# Design review: a nanobody against 7,8-dihydroneopterin aldolase

The target is 7,8-dihydroneopterin aldolase from Pseudomonadota, an enzyme of folate biosynthesis.

Target sequence: MDTIFIKEIKIDTVIGLHGWERRMRQTVIVDLWMGADIAQAAASEALADTLDYRAVSKRVQEFVRDSSFLLVEALAEGIAELILREFSVPWVRVQINKIAALRGTKGVGIVIERKKD

Starting nanobody (VHH): DVQLQESGGGSVQAGGSLTLSCTASGLISRKNSFGWYRQAPGKERELIATIFAAGFTNYKDSVQGRFIITRDNTGDNTKSTVTLQMNRLKPEDTAVYYCNTFNWSTSEETWGQGTRVTVSS

Here is the predicted structure of the unmutated complex.
Amino acid sequence: MDTIFIKEIKIDTVIGLHGWERRMRQTVIVDLWMGADIAQAAASEALADTLDYRAVSKRVQEFVRDSSFLLVEALAEGIAELILREFSVPWVRVQINKIAALRGTKGVGIVIERKKD
Amino acid sequence: DVQLQESGGGSVQAGGSLTLSCTASGLISRKNSFGWYRQAPGKERELIATIFAAGFTNYKDSVQGRFIITRDNTGDNTKSTVTLQMNRLKPEDTAVYYCNTFNWSTSEETWGQGTRVTVSS
Repeated sequence: MDTIFIKEIKIDTVIGLHGWERRMRQTVIVDLWMGADIAQAAASEALADTLDYRAVSKRVQEFVRDSSFLLVEALAEGIAELILREFSVPWVRVQINKIAALRGTKGVGIVIERKKD
Repeated sequence: DVQLQESGGGSVQAGGSLTLSCTASGLISRKNSFGWYRQAPGKERELIATIFAAGFTNYKDSVQGRFIITRDNTGDNTKSTVTLQMNRLKPEDTAVYYCNTFNWSTSEETWGQGTRVTVSS
């Protein structure tokens, strides 16, 4: 199964448990990988036969921007469920990088994968 | 098939508390999430609280810190109870409240019939 990916979606959101985190926005970086049938889309050249990755990016940006999760794990779970519910992909991999969360690093984050039966 | 039954709605004065319950019958997977939605008169249905399959929760800003969603799976996949503890209720919380469950693995979704909450000033 082929993969469509969207790399480095940057969103400012409220994320984290600490009091200062509740009061200010932090930039998170979201990367997505999703299953796709590229051969069918290429053969038909129909928009309806391909994943609308612009719509995915826009929807994820809106969701994350309007959220205030306490844990990056919960944010990742929310993004995965949104994609599986709204975009009918067979699987999704969500990576979140909380870029200011740990001094001396490029960030800390989580990767989750969810696959439909 | 999964069926949902909400209960616990009613009338309460501002500042009061109510507990809503949602009993799910049928086979509930550990891949199911549950959500509470509400619909106020003249408004669209909105998601206010979620408990994800992994056990994490999320709340809409307007209820954060006042509402608590919990889930009790008593060791058996045939019955689950999800509750919404609503504290410090405001007239703006007046709505019909709906329970929802979604299985992220099968894409199956089920809605309850709703329970009415009225908060008087």

The site centers on a helical surface of the target that carries Ala74, Glu77, Gly78, Glu81, Leu84 and Arg85. It also takes in the loop from Ser67 to Phe69 and the C-terminal stretch from Arg114 to Asp117. Numbering is sequential along each chain and follows no antibody scheme.

In the starting design, the binder's CDR2 lies against target Phe69 and the early part of the helix, while CDR3 covers the later part and the C-terminal tail. CDR1 reaches target Glu81 and Asp117. All structures and binding changes here are computed predictions, and none is confirmed by measurement. Each trial mutates the current lead and is compared with it.

## CDR2 and CDR3 at the edges of the site

Trial 1 makes Phe56→Gln in CDR2, and its predicted effect on binding is strongly unfavorable. Binder Phe56 rests against target Leu71, Glu73 and Ala74, whereas the glutamine variant cannot be placed on the target with confidence. A flexible polar amide may be a poor match for this partly nonpolar patch. The starting design remains the current lead.

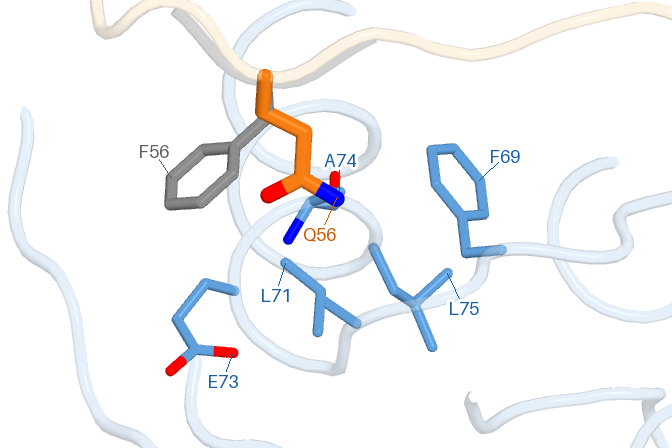
Phe56→Gln is overlaid on the earlier pose, with the old side chain in gray, the new one in orange, and target Phe69, Leu71, Glu73, Ala74 and Leu75 in blue. Dashes in these pictures mark polar contacts in a single prediction; the text follows the consensus of the predictions, so the two can differ.

In trial 2, Ser105→Arg in CDR3 leaves the nanobody a weaker predicted binder. Binder Ser105 hydrogen-bonds to target Asp117 through both backbone and side chain, and no reliable pose emerges with arginine. A positive charge looks attractive beside an acidic chain end, but the close fit of a small hydroxyl probably matters more. Serine stays.

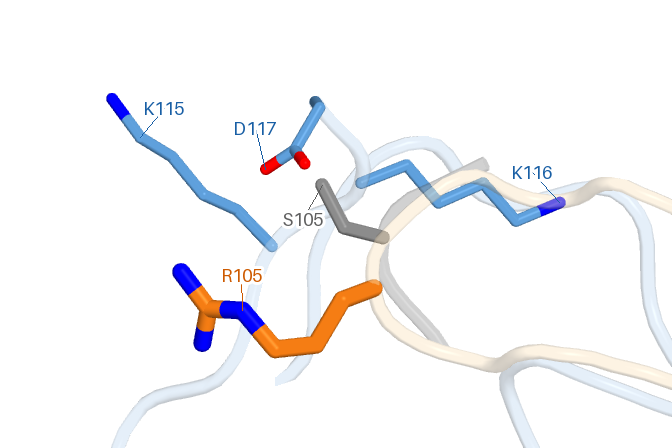
Binder Ser105→Arg is shown beside target Lys115, Lys116 and Asp117.

Trial 3 tests the Phe56→Gly variant: it is predicted to bind the target better. The ring's packing against target Leu71, Glu73 and Ala74 gives way to glancing contact with Phe69 and Ala74, so contacts alone do not explain the gain. Glycine may relieve crowding or allow a loop shape that neither phenylalanine nor glutamine favors. This variant becomes the current lead.

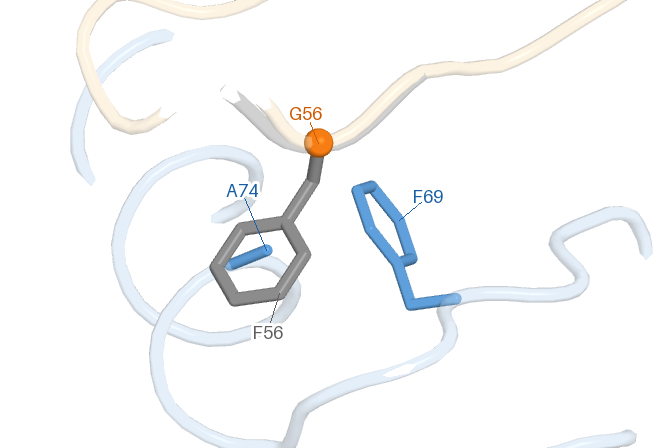
Phe56→Gly is shown near target Phe69 and Ala74, with the old binder laid onto the new pose.

## CDR1 opposite target Glu81

Trial 4 introduces Ser33→Leu, and the expectation is that it greatly weakens binding. Binder Ser33 forms a hydrogen bond to target Glu81 in the middle of the site, while the leucine variant has no dependable binding geometry. Leucine's side chain cannot make that bond and would probably press nonpolar bulk against the carboxylate. The mutation is dropped.

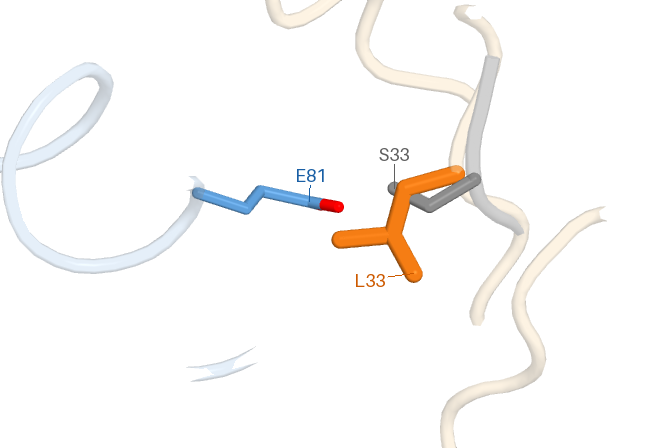
Ser33→Leu is superimposed on the earlier pose next to target Glu81.

For Ser33→Arg in trial 5, the computed effect on binding is strongly unfavorable. Arginine could in principle replace serine's hydrogen bond to target Glu81 with a salt bridge, but no trustworthy pose supports this. It may be too long for the space, and target Arg85 places a like charge nearby. The current lead is unchanged.

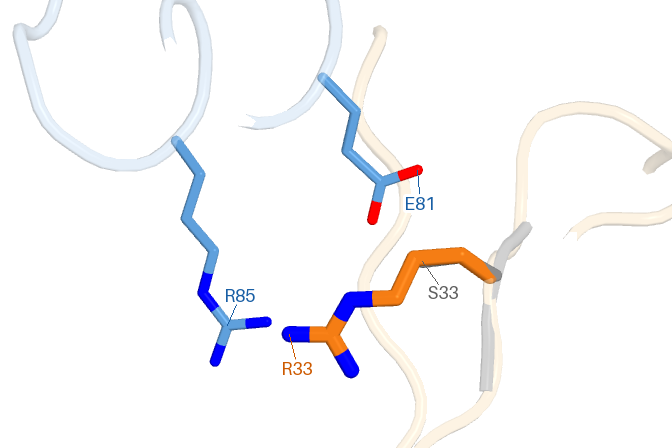
Ser33→Arg is laid onto the earlier pose with target Glu81 and Arg85.

Trial 6, Ser33→Ala, yields a much weaker binder in the prediction. Alanine removes only the hydroxyl that bonds to target Glu81, yet the binder's placement again becomes uncertain. Excess size cannot account for this result, which points to the lost hydrogen bond as a cost shared with leucine and arginine. Ser33 is retained.

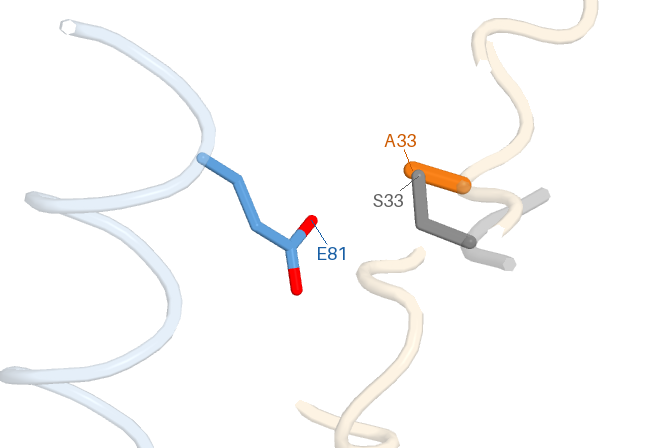
Binder Ser33→Ala is shown opposite target Glu81.

## CDR2 and CDR3 along the helix

Trial 7 examines the Phe52→Asn variant: as modelled, it binds far worse. In the current lead, this CDR2 ring lies against target Phe63, Phe69, Gly78 and Glu81, and with asparagine the complex is poorly defined. Target Gly78 has no side chain and so offers a flat surface, which a ring probably covers better than a short amide. Phenylalanine stays.

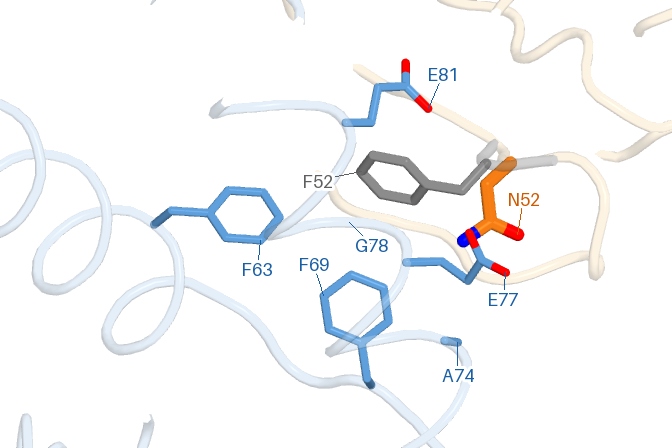
Phe52→Asn is overlaid on the earlier pose among target Phe63, Phe69, Glu77, Gly78 and Glu81.

In trial 8, Phe102→Glu in CDR3 is expected to weaken binding sharply. Binder Phe102 sits against target Glu81 and Arg85, whose side chains offer nonpolar stems as well as charged tips. The glutamate variant finds no convincing pose. Any attraction to Arg85 is plausibly outweighed by lost packing and repulsion from Glu81, and the mutation is set aside.

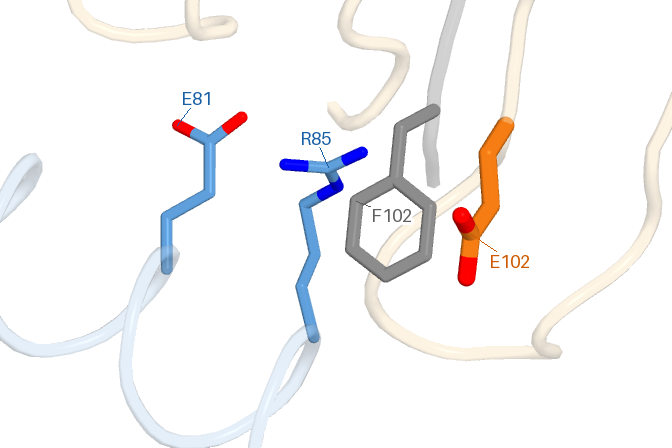
Binder Phe102→Glu is shown with target Glu81 and Arg85.

Trial 9 makes Ala54→Lys in CDR2, and its predicted effect on binding is strongly favorable. Binder Ala54 already touches target Glu77. Lysine keeps that contact and adds a hydrogen bond to Glu77 from its own backbone. Elsewhere, binder Asn58 gains a hydrogen bond to the backbone of target Ser68, and the binder's framework residue Gln64 also bonds to Ser68.

Lysine's charge may suit this acidic part of the helix, although no salt bridge is modelled. The spread of new contacts suggests that the whole CDR2 side seats better. The current lead now carries Ala54→Lys/Phe56→Gly.

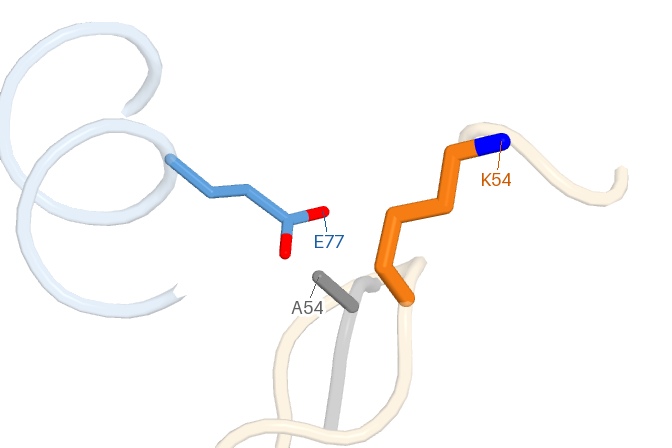
Binder Ala54→Lys is shown beside target Glu77.

Trial 10 repeats Phe102→Glu on this new lead, and it leaves a much weaker predicted binder. The ring's contacts with target Glu81 and Arg85 again give way to an uncertain pose. The gain in CDR2 apparently cannot compensate for this change in CDR3, so Phe102 stays.

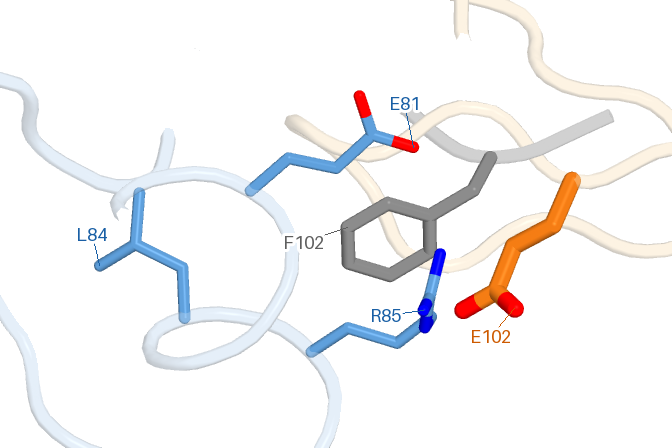
Binder Phe102→Glu is shown among target Glu81, Leu84 and Arg85.

Trial 11 tests the Trp104→Leu variant: it is computed to bind far worse. Binder Trp104, in CDR3, lies against target Leu84 and Arg114, linking the helix to the C-terminal strand. The leucine variant cannot be positioned reliably. Hydrophobicity alone seems insufficient, perhaps because leucine lacks the indole's reach and the flat face that suits an arginine neighbor. Tryptophan is kept.

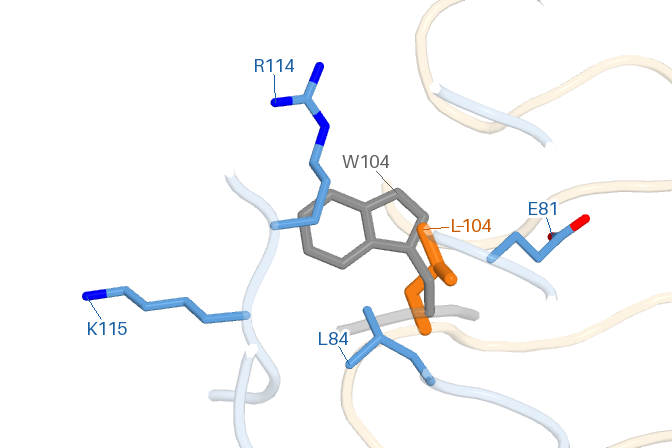
Binder Trp104→Leu is shown with target Glu81, Leu84, Arg114 and Lys115.

Trial 12 introduces Phe52→Tyr, and the expectation is that it strengthens binding. Both rings contact target Phe69, Glu77, Gly78 and Glu81, and no new hydrogen bond appears, so the contacts leave the gain unexplained. Tyrosine may preserve the aromatic fit while presenting an edge better suited to polar surroundings. The current lead becomes Phe52→Tyr/Ala54→Lys/Phe56→Gly.

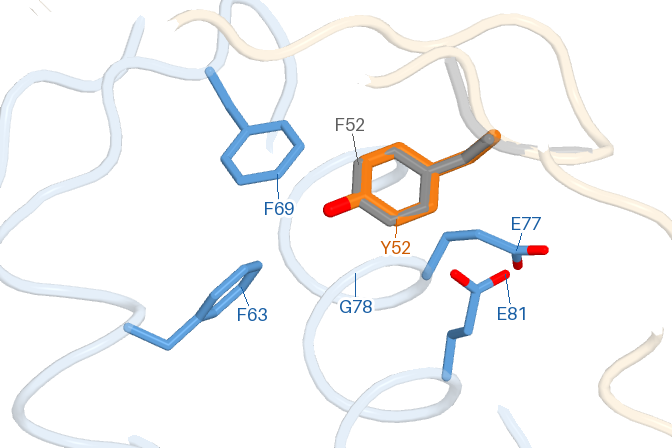
Binder Phe52→Tyr is shown against target Phe63, Phe69, Glu77, Gly78 and Glu81.

## Polar partners of target Arg85 and Glu81

For Glu109→Tyr in trial 13, the modelled effect on binding is strongly unfavorable. Binder Glu109, in CDR3, forms a salt bridge with target Arg85, and the tyrosine variant has no well-defined pose. An aromatic ring can stack on arginine, but this position appears to need the negative charge. Glutamate remains.

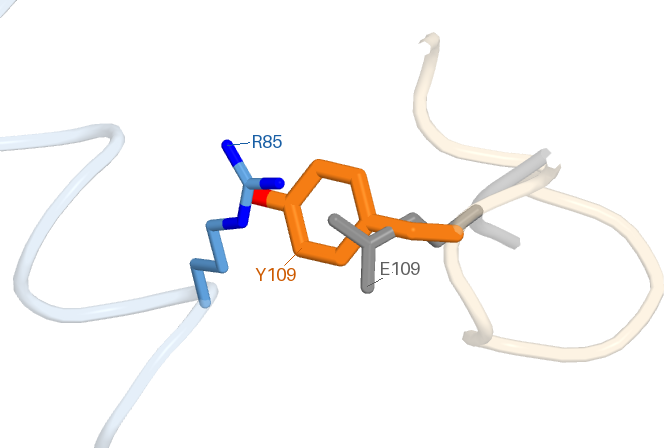
Glu109→Tyr is superimposed on the earlier pose beside target Arg85.

In trial 14, Ser33→Asn leaves the nanobody a much weaker predicted binder. Asparagine can donate a hydrogen bond, yet no credible pose shows it taking over serine's bond to target Glu81. Taken with leucine, arginine and alanine, this suggests that the position needs both small size and a well-placed donor. The current lead keeps serine.

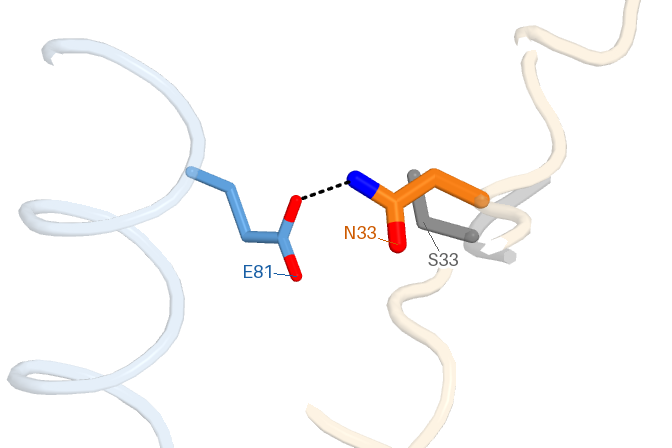
Binder Ser33→Asn is shown next to target Glu81.

## Packing from target Phe69 to Arg85

Trial 15 examines the Tyr52→Arg variant: it is predicted to bind far worse. Binder Tyr52 covers target Phe69, Glu77, Gly78 and Glu81, whereas the arrangement with arginine is uncertain despite the nearby acids. As with asparagine, the likely cost is the loss of a rigid aromatic surface against the helix. Tyrosine stays.

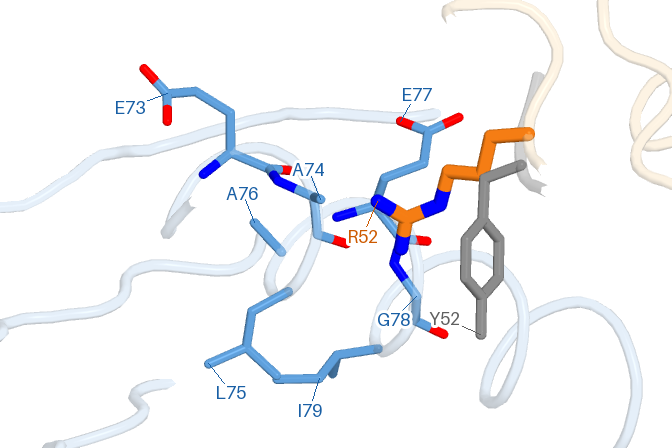
Tyr52→Arg is laid onto the earlier pose along target residues Glu73 through Ile79.

In trial 16, Phe102→Met is expected to weaken binding greatly. Methionine is nonpolar, but the variant gives no reliable counterpart to the ring's packing against target Glu81 and Arg85. Because a neutral replacement fares badly too, charge repulsion is probably not the whole explanation for the glutamate results. The ring's shape seems to matter, and Phe102 is retained.

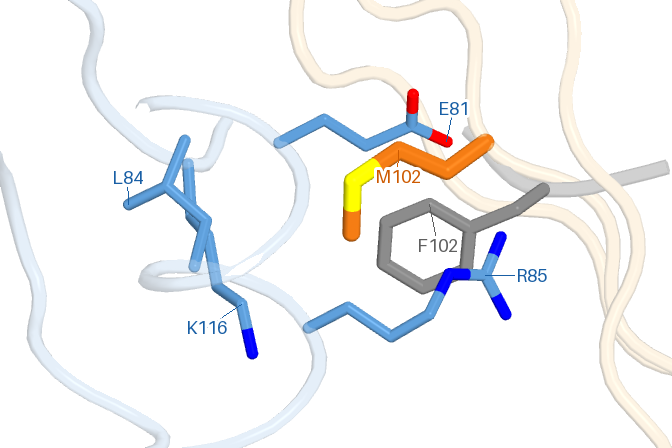
Binder Phe102→Met is shown with target Glu81, Leu84, Arg85 and Lys116.

Trial 17 tests the Thr57→Ser variant: it is predicted to bind about as well as the current lead. Either residue at this CDR2 position only grazes target Phe69, so threonine's methyl group probably contributes little. A close approach of like charges, between binder Lys54 and target Arg114, disappears without evident benefit. The mutation is not carried forward.

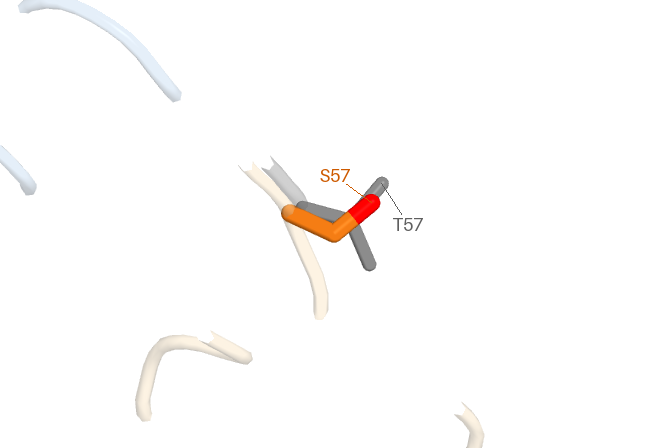
Binder Thr57→Ser is shown with no target residue close enough to be drawn.

## The whole interface

The best design overall is Phe52→Tyr/Ala54→Lys/Phe56→Gly, which is predicted to bind far better than the starting nanobody. All of its mutations lie in CDR2.

Final sequence: DVQLQESGGGSVQAGGSLTLSCTASGLISRKNSFGWYRQAPGKERELIATIYAKGGTNYKDSVQGRFIITRDNTGDNTKSTVTLQMNRLKPEDTAVYYCNTFNWSTSEETWGQGTRVTVSS

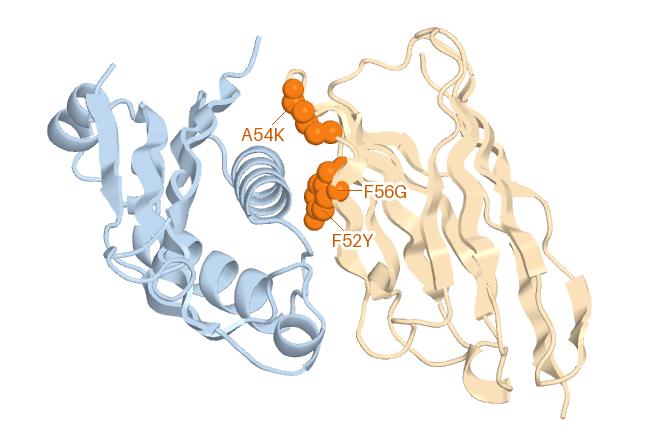
The final complex is shown with the target in pale blue, the binder in pale orange, and the side chains that differ from the start as orange spheres.

## What this target wants from a binder

The predictions favor aromatic side chains along the target helix. Binder position 52 takes a ring over target Phe69 and Gly78, with tyrosine preferred to phenylalanine. Binder Phe102 covers target Glu81 and Arg85, and binder Trp104 spans target Leu84 and Arg114.

Around these rings, the predictions favor closely fitted polar partners: binder Ser33 for target Glu81, binder Ser105 for target Asp117, and binder Glu109 for target Arg85. The final model also pairs binder Lys31, Asn100 and Ser107 with target Asp117, Arg85 and Lys116, respectively, and binder Asn58 and Gln64 with target Ser68. No trial mutates those binder residues, so their importance is untested.

CDR2 offers the clearest room for predicted improvement, with lysine at binder position 54 beside target Glu77 and glycine at 56. Position 57 accepts threonine or serine about equally.

The predictions argue against glutamine at binder position 56, against enlarging Ser33 or removing its hydroxyl, and against trading the acid at 109 for tyrosine. They also disfavor replacing the rings at 52, 102 and 104 with nonaromatic side chains, even hydrophobic ones at the latter two. An opposite charge nearby is not enough to justify a mutation: arginine at 33, 52 or 105 and glutamate at 102 each displace a fitted hydroxyl or ring, and each lowers predicted binding.